The binder covers a patch on the SRCR domain of rat galectin-3-binding protein where several loops meet stretches of strand. This surface mixes nonpolar side chains (leucine, alanine, phenylalanine and valine) with several glutamates, an arginine and exposed backbone.

Target sequence: MRLVNGASASEGRVEIFYRGRWGTVCDNLWNLLDAHVVCRALGYENATQALSRAAFGPGKGPIMLDEVECTGNESSLANCSSLGWMVSHCGHEKDAGVVCS

Starting antibody Fv: VH: DVQLQESGPSLVKPSQTLSLTCSVTGDSTKYFEVSWIRKFPGNRLEYMGYVTFNGYSEYNPSLKSRISITRDTSKNQYYLDLNSVTTEDTATYYCANDKFEYWGQGTLVTVSA VL: DIVLTQSPATLSVTPGNSVSLSCRASQSVRRNLHWYQQKSHESPRLLIKAASTLESGIPSRFSGSGSGTDFTLSINSVETEDFGMYFCQQSAQDPLTFGGGTKLEIK

The predicted pose of the binder on its target:
């Protein structure tokens, strides 16, 4: 998992490596609890923002996760509820991002 | 909290460019993003487009040939330009954030000869 | 474009009674549907996000339900301040679209 196209390493579009490919996360139901899971998994304390609609620009490749619903305590996005891997009708104009602290 | 307010002319002639400003005040972050929405007579709402904090814009395809949405972060202002207006562009224009949690008061723009 | 059809167009109710407003999507939007209230001479106000999540500061008499194509906004014990227009809006697919609205008025 990585943050891409931010002004620093602590912010950017969320990208996930799955089955040999990098892809993005759709912003459907994207909220601060989901962002906390991302930021903590990357070694930050918490998230301050959950950003939507390609705020950090559109990515490429598959939409890896959609309708992510974390409790906020998971060790990674992979452990959160979602539609399942690579199940989405989103375009990249809906790529999710985070800002970590 | 965050507050948005639209400003610009209330009357525009056909074929001219409609230009509006959204001023954002309060505790907005540098990641704040603005969408433009308009409400026609008869209560129909139309999403027009948005601009991200990095200046990336997306537009409703129905307007793409004549719309521009831009921003000036130093002034915390966001701009809507709609070219070649007709009387069908008469509407109340709103700015809002990307999730439509905060809305401006709206500004009525009448397009009339 | 995803078309959102709201019914009824106008709903008359005596304060104290409960009402339900319908929004139907032309294709599945899953839970990516939001509800707004707009009173006369005011801007829209977000009530419900993601089909059923009540926005902070909104009275608990408002609730939302549904997924896929059929959605309902419910108001339990309507108060005089609730009269106005109600719109649904989908965020599943660009362009974002709104329903035609339901006018809630005093009977």
């Amino acid at each position: 998992m990585r943050l891409v196209n931010g002004a620093s390493a602590s912010e950017g579009r969320v990208e996930i490596f799955y089955r040999g490919r990098w892809g993005t996360v759709c912003d459907n139901l994207w909220n601060l609890l989901d962002a906390h899971v991302v930021c903590r998994a990357l070694g930050y304390e918490n998230a301050t923002q959950a950003l939507s609609r390609a705020a950090f620009g559109p990515g490429k490749g598959p939409i890896m996760l959609d309708e992510v619903e974390c409790t906020g305590n998971e060790s990674s996005l992979a452990n959160c509820s979602s539609l399942g891997w690579m199940v989405s009708h989103c375009g990249h104009e809906k790529d999710a991002g985070v800002v970590c602290s | 909290d965050v507050q948005l307010q639209e400003s610009g002319p209330s009357l525009v002639k056909p074929s001219q460019t409609l230009s509006l400003t959204c001023s954002v005040t309060g505790d907005s972050t540098k990641y704040f993003e603005v969408s433009w929405i308009r409400k026609f007579p008869g209560n129909r709402l139309e999403y027009m487009g948005y601009v991200t904090f990095n200046g990336y814009s997306e537009y409703n395809p129905s307007l793409k040939s004549r719309i521009s949405i831009t921003r000036d972060t130093s002034k915390n202002q966001y701009y809507l330009d709609l070219n070649s207006v007709t009387t069908e562009d008469t509407a109340t224009y709103y700015c809002a954030n990307d999730k439509f949690e905060y809305w401006g008061q709206g500004t009525l723009v009448t397009v009339s000869a | 474009d995803i078309v959102l059809t709201q019914s009824p167009a106008t709903l008359s109710v005596t304060p104290g009674n409960s009402v339900s407003l319908s929004c139907r999507a032309s294709q599945s939007v899953r839970r990516n549907l939001h509800w707004y209230q707009q009173k006369s001479h005011e801007s829209p106000r977000l009530l419900i996000k993601a089909a059923s999540t009540l926005e902070s500061g909104i009275p608990s008499r408002f609730s939302g339900s549904g997924s896929g194509t059929d959605f309902t906004l419910s108001i339990n014990s309507v108060e005089t301040e609730d009269f106005g227009m109600y719109f649904c809006q989908q965020s599943a697919q660009d362009p974002l679209t709104f329903g035609g609205g339901t006018k809630l008025e005093i009977k």

Binder residues carry the prefix VH or VL, and residues without a prefix belong to the target. Numbering runs sequentially along each chain and follows no antibody scheme. All structures and binding outcomes here are predictions, with no laboratory measurement behind them. Each design is made from, and compared with, the best one so far, called the template.

## Design 1: VH K99D

After VH K99D, the binder is predicted to bind more loosely. In the template, this CDR-H3 lysine hydrogen-bonds to the backbone of A50. Aspartate is shorter, opposite in charge and unable to donate such a bond. That may explain the loss, but the variant's pose is too uncertain to show it. The lysine stays.

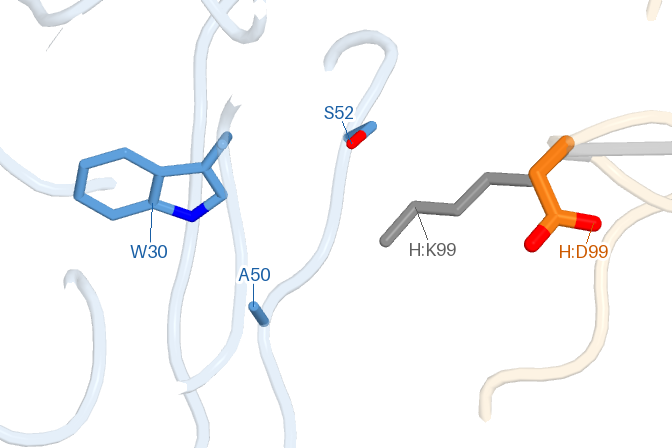
VH K99D is shown near W30, A50 and S52, with the old side chain in gray, the new one in orange and target residues in blue. The close-ups each come from a single predicted structure, whose polar contacts are dashed; only those that persist from model to model count as bonds in the text.

## Design 2: VL N32R

Given VL N32R, the variant is expected to fall short of the template in binding the target. The CDR-L1 asparagine rests against N28. A much longer, charged arginine may not fit there, though the model cannot place it reliably. The mutation is dropped.

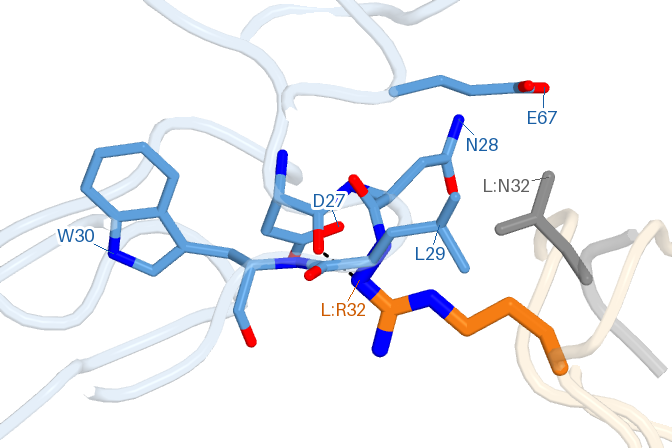
VL N32R is shown with N28, L29, W30 and E67.

## Design 3: VH T52I

VH T52I is a predicted loss for binding. This CDR-H2 threonine lies against A55. Isoleucine might seem a natural partner for alanine, but it adds bulk and removes a hydroxyl. With no dependable pose for the variant, the cause remains open, and threonine is retained.

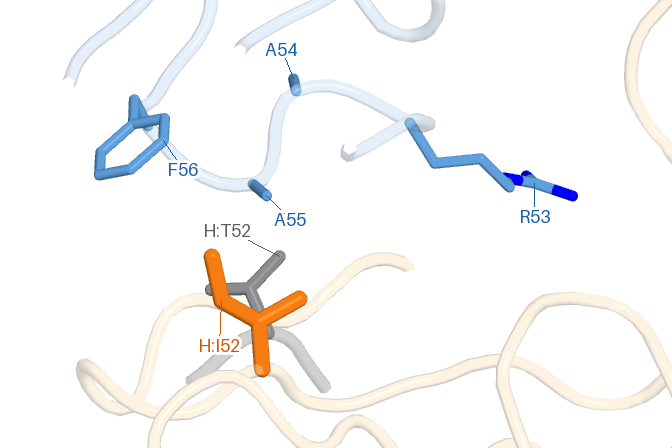
VH T52I, laid onto the template's pose, is shown with R53, A54, A55 and F56.

## Design 4: VH N54K

VH N54K is expected to raise affinity for the target substantially. The CDR-H2 asparagine only grazes N5, A55 and F56, whereas lysine hydrogen-bonds to the backbone of N5 and lies against N5 and F56. Its length probably closes a gap, offering an amine to the backbone and a hydrocarbon stem to the ring. Elsewhere, VH E33 and VH Y50 gain hydrogen bonds to the backbones of A55 and E93, respectively. This design becomes the template.

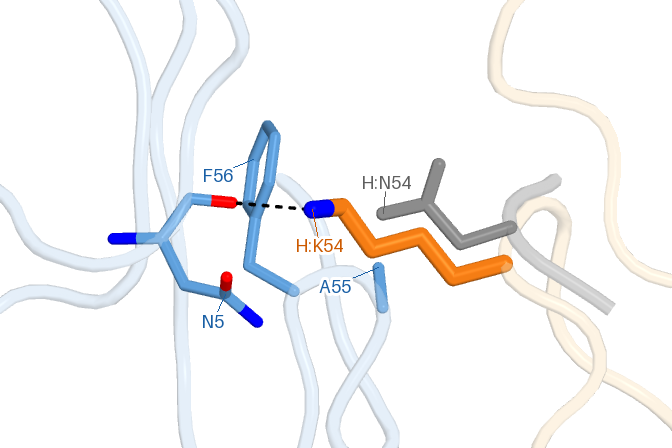
VH N54K is shown with N5, A55 and F56.

## Design 5: VH S28F and VL R30Y

Under VH S28F and VL R30Y, the computed affinity hardly moves. In CDR-H1, serine skims Q49, and phenylalanine finds no lasting partner. In CDR-L1, tyrosine still touches E67 but lacks arginine's salt bridge to it and contact with L83.

VH T29 gains a hydrogen bond to Q49 and VH K30 a salt bridge to E11, while the new backbone bonds made by VH E33 and VH Y50 disappear. These changes may cancel out. Neither mutation is kept.

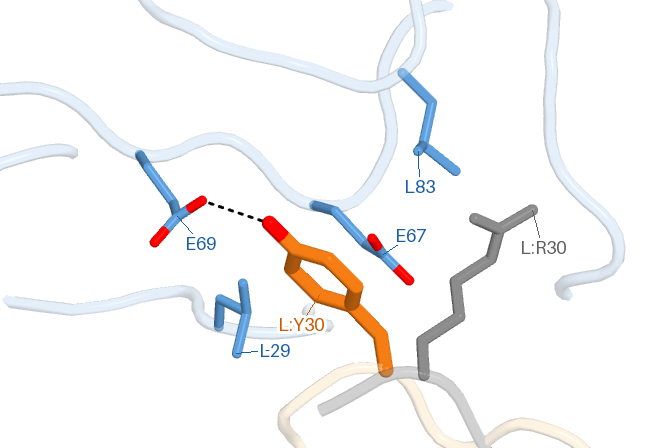
VL R30Y is shown with L29, E67, E69 and L83.

## Design 6: VH Y31N

After VH Y31N, the binder is predicted to bind far more loosely. The CDR-H1 tyrosine hydrogen-bonds to E11 and nestles among E11, L51, F56 and V99. Asparagine offers only a hydrogen bond to Q49. It appears too short to reach E11 and too small and polar to cover the nonpolar patch. Tyrosine stays.

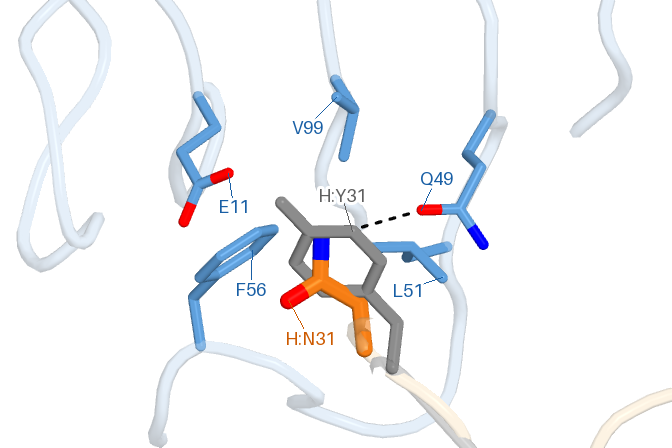
VH Y31N is shown with E11, Q49, L51, F56 and V99.

## Design 7: VH Y31K and VH D98S

Given VH Y31K and VH D98S, the variant is expected to roughly equal the template in binding. Lysine gives up F56 and V99, but it forms a salt bridge with E11, touches L51 and bonds to Q49 through its own backbone. In CDR-H3, serine rests against R53 in place of aspartate's backbone hydrogen bond. VH K30 also meets Q49, and VH E33 loses its bond to A55.

A long side chain with a donor at its tip may do much of tyrosine's job, although the paired mutation blurs that inference. The template is unchanged.

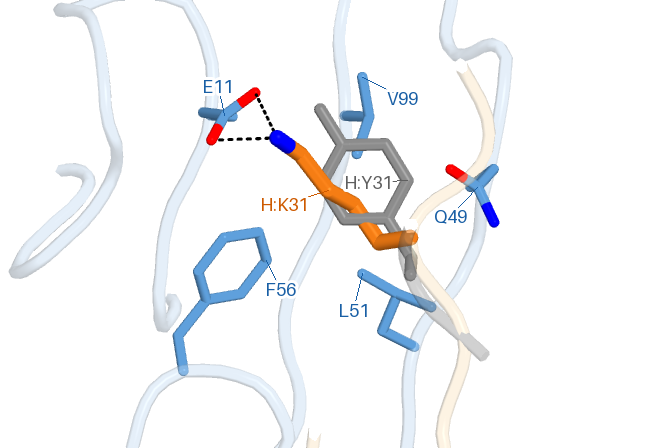
VH Y31K is shown with E11, Q49, L51, F56 and V99.

## Design 8: VH E33Q

VH E33Q is a predicted gain for binding. This CDR-H1 residue remains against A55, but its hydrogen bond moves from the backbone of A55 to that of S52. Glutamine has nearly the shape of glutamate, yet it can donate to a carbonyl and costs less to remove from water, which plausibly suits this stretch of backbone. Although VH Y31 loses contact with F56, the mutation joins the template.

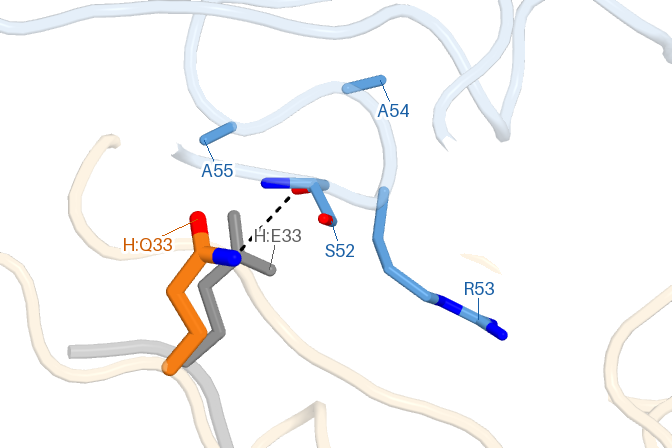
VH E33Q is shown with S52, R53, A54 and A55.

## Design 9: VH Y31F and VH F53E

Under VH Y31F and VH F53E, the modelled affinity drops sharply. Phenylalanine at VH 31 sits among E11, L51, F56 and V99 but has no hydroxyl to bond to E11. In CDR-H2, the ring that covers A55 and F56 gives way to a glutamate with no stable contact. A new bond from VH D98 to the backbone of S52 does not make up the difference.

Charge probably suits the nonpolar patch poorly, but either mutation could contribute to the loss. Both are discarded.

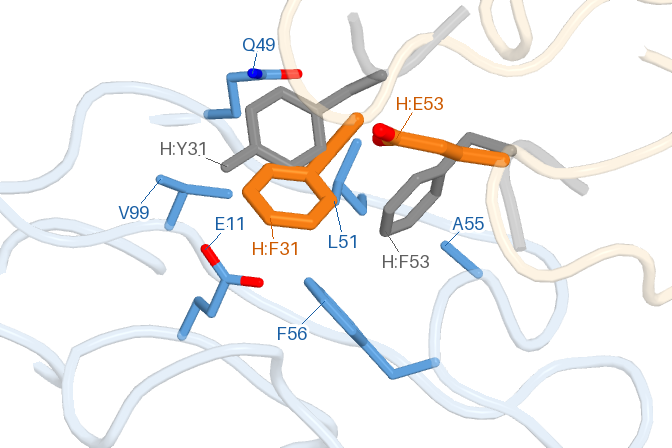
VH Y31F and VH F53E are shown with E11, L51, A55, F56 and V99.

## Design 10: VH K54E and VL D94N

Together, VH K54E and VL D94N are expected to lower affinity greatly. Glutamate merely brushes N5, giving up lysine's bond to that backbone and its contact with F56. In CDR-L3, asparagine removes aspartate's like-charge encounter with E93, but also its salt bridge to R53, and holds no contact of its own.

VH F53 comes away from A55 and F56, and VL L96 from R53. New contacts from VH K30 to E11, VH Y31 to F56 and VH S35 to R53 do not compensate. The loss cannot be assigned to one mutation, and neither is kept.

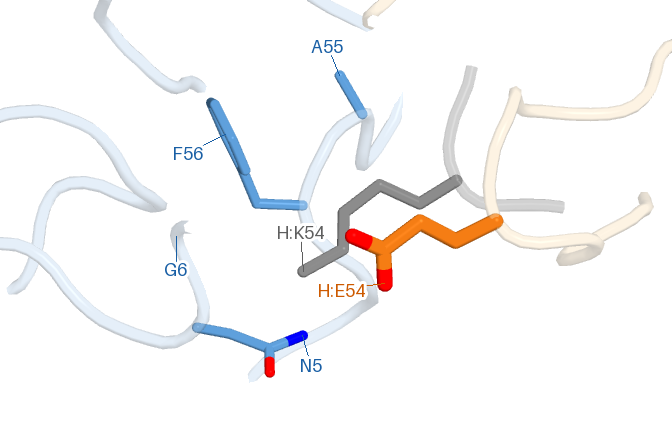
VH K54E is shown with N5, G6, A55 and F56.

## Design 11: VH Y50N and VL R30N

After VH Y50N and VL R30N, the binder is predicted to bind tighter. The CDR-H2 tyrosine leans on R53 and bonds to the backbones of R53 and E93, while its replacement simply hydrogen-bonds to R53. At VL 30, asparagine trades the E67 salt bridge for a hydrogen bond and lets go of L83. VH Y56 gains a bond to N5 and contact with G57, while VL L96 slips away from R53.

Smaller side chains may let the loops settle more favorably, though neither mutation can be credited alone. Both enter the template.

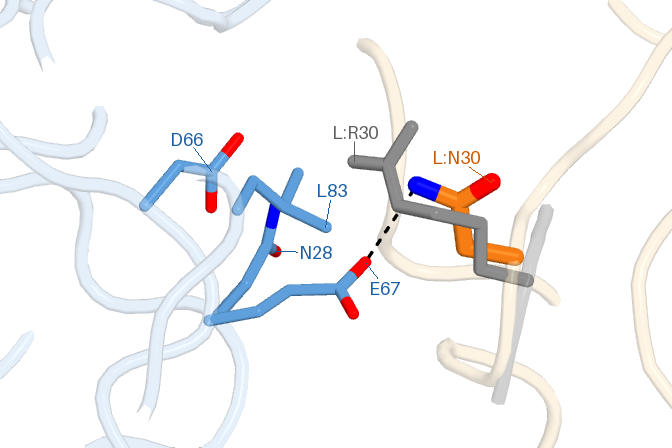
VL R30N is shown with N28, D66, E67 and L83.

## Design 12: VL D94S and VL L96D

Given VL D94S and VL L96D, the variant is expected to surpass the template in binding. Aspartate at VL 94 pairs with R53 but lies close to the negative E93, and serine hydrogen-bonds to that glutamate instead. At VL 96, where leucine scarcely reaches R53, the new aspartate takes over the salt bridge. VH Y47 and VH N50 close in on R53, the latter losing its hydrogen bond, and the backbone of VH D98 bonds to it.

In effect, the charge moves along CDR-L3, probably preserving attraction while easing repulsion. The pair is carried forward.

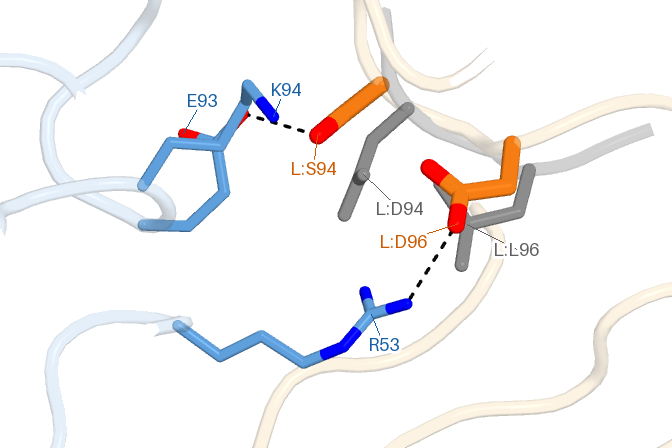
VL D94S and VL L96D are shown with R53, E93 and K94.

## Design 13: VH F100L

VH F100L is predicted to be about binding-neutral. The CDR-H3 phenylalanine lies against R53, which the smaller leucine only grazes. Meanwhile, VH K99 gains a hydrogen bond to the backbone of W30. Either that offsets the loss or the ring contributes little. The template keeps phenylalanine.

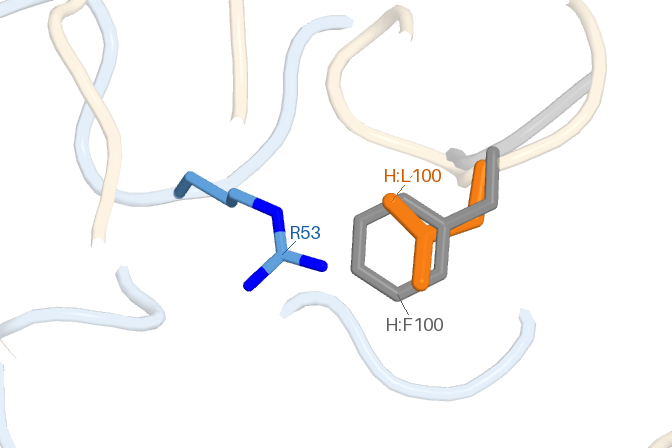
VH F100L is shown with R53.

## Design 14: VH Y31L

VH Y31L is expected to lower affinity for the target. Tyrosine bonds to E11 and contacts Q49, L51 and V99, whereas leucine engages nothing consistently. VH F32 moves onto L51, F56 and V99, but VH Q33 loses S52 and A55, and VH Y47 loses its bond to R53. Nonpolar character alone seems insufficient at VH 31, and the mutation is dropped.

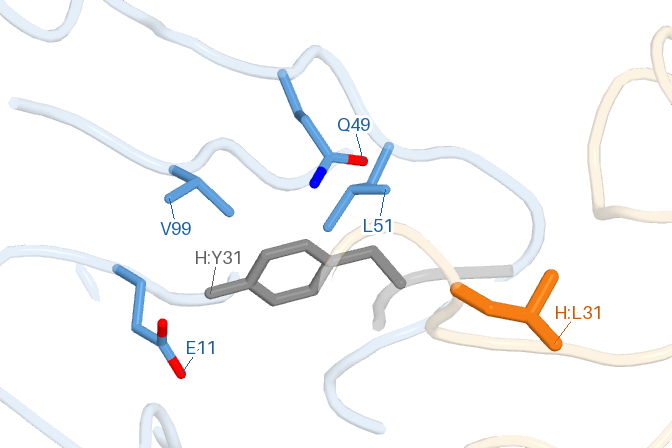
VH Y31L is shown with E11, Q49, L51 and V99.

## Design 15: VL N30W

Under VL N30W, the computed affinity moves downward. Tryptophan spreads across E67, L83 and H89 but lacks asparagine's hydrogen bond to E67. Beside a carboxylate, a well-placed polar partner may be worth more than added surface. Asparagine stays.

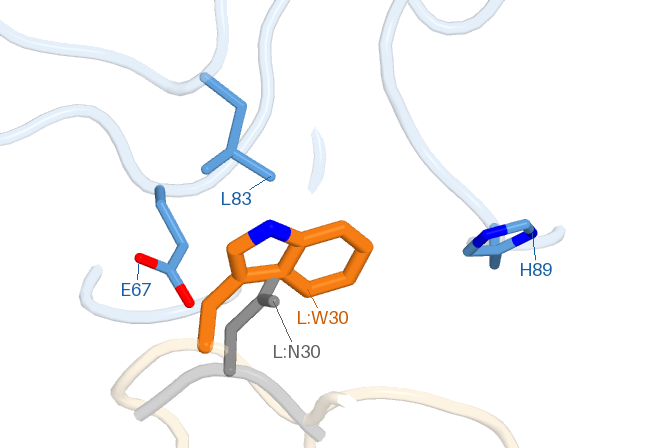
VL N30W is shown with E67, L83 and H89.

## Design 16: VH D98L

After VH D98L, the binder is predicted to bind more loosely. Leucine still touches R53, but the backbone hydrogen bond is gone. VH N50 and VH F100 also lose contact with R53, and VH Q33 loses its bond to S52. A bulkier, nonpolar residue may disturb the arrangement around the arginine. Aspartate is retained.

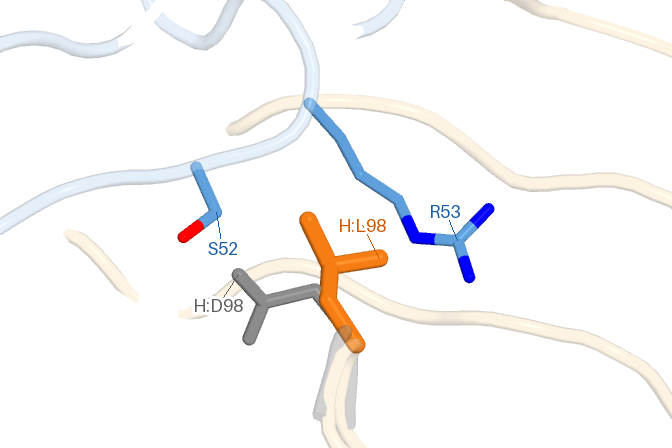
VH D98L is shown with S52 and R53.

## Design 17: VH Y31L and VL L96 position D96E

Given VH Y31L and VL D96E, the variant is expected to fall short of the template in binding. Glutamate at VL 96 preserves the salt bridge to R53, while leucine again holds none of tyrosine's contacts. VH K30 and VH F32 pick up Q49, and the latter also meets L51, but VH Q33 loses S52 and A55, and VH N50 loses R53.

Since VH Y31L is unfavorable alone, it is the likelier cause, and the longer acid does not rescue it. Neither mutation is kept.

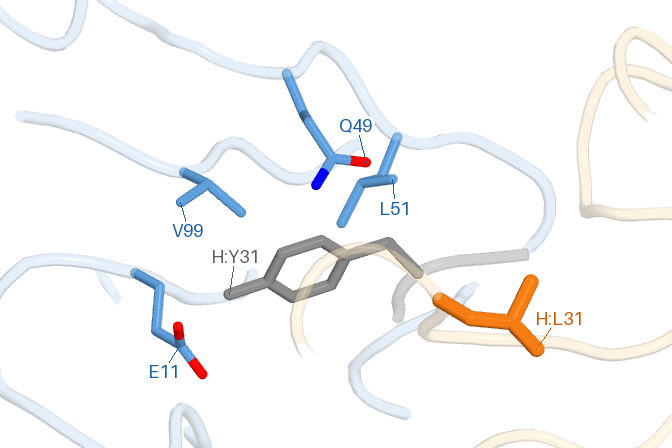
VH Y31L is shown with E11, Q49, L51 and V99.

## What the predictions favor

Design 12 is the best overall, with a confidently modelled interface and predicted binding far better than that of the starting Fv. It carries VH E33Q, VH Y50N, VH N54K, VL R30N, VL D94S and VL L96D.

Final sequence: VH: DVQLQESGPSLVKPSQTLSLTCSVTGDSTKYFQVSWIRKFPGNRLEYMGNVTFKGYSEYNPSLKSRISITRDTSKNQYYLDLNSVTTEDTATYYCANDKFEYWGQGTLVTVSA VL: DIVLTQSPATLSVTPGNSVSLSCRASQSVNRNLHWYQQKSHESPRLLIKAASTLESGIPSRFSGSGSGTDFTLSINSVETEDFGMYFCQQSAQSPDTFGGGTKLEIK

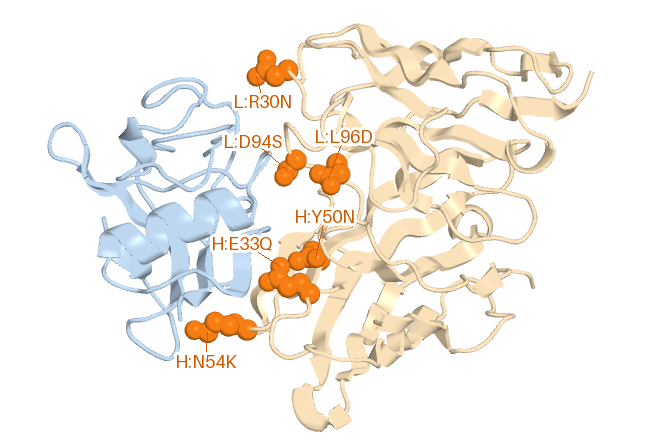
The whole final complex shows the target in pale blue and the binder in pale orange, with side chains that differ from the start as orange spheres.

Over the nonpolar patch, the predictions favor side chains that cover the surface and reach its polar rim. Tyrosine at VH 31 spans L51 and V99 while bonding to E11. Lysine there is tolerated alongside VH D98S, but asparagine and leucine fall short. Lysine at VH 54 reaches F56 and the backbone of N5, and neutral glutamine at VH 33 suits the backbone of S52. Threonine at VH 52 and, on evidence from a paired mutation, phenylalanine at VH 53 are best left against A55.

Around R53, the favored arrangement is compact and polar: asparagine at VH 50, aspartate at VH 98 and VL 96, and an uncharged serine at VL 94 beside E93. Near E67, it is asparagine at VL 30 and VL 32. Several of these choices are supported only in pairs.

The predictions argue against added bulk at VH 52 and VL 32, tryptophan at VL 30, leucine at VH 98 and aspartate at VH 99. Designs containing glutamate at VH 53 or VH 54 also fare poorly. A negative charge appears most useful where it meets R53 while staying clear of E93.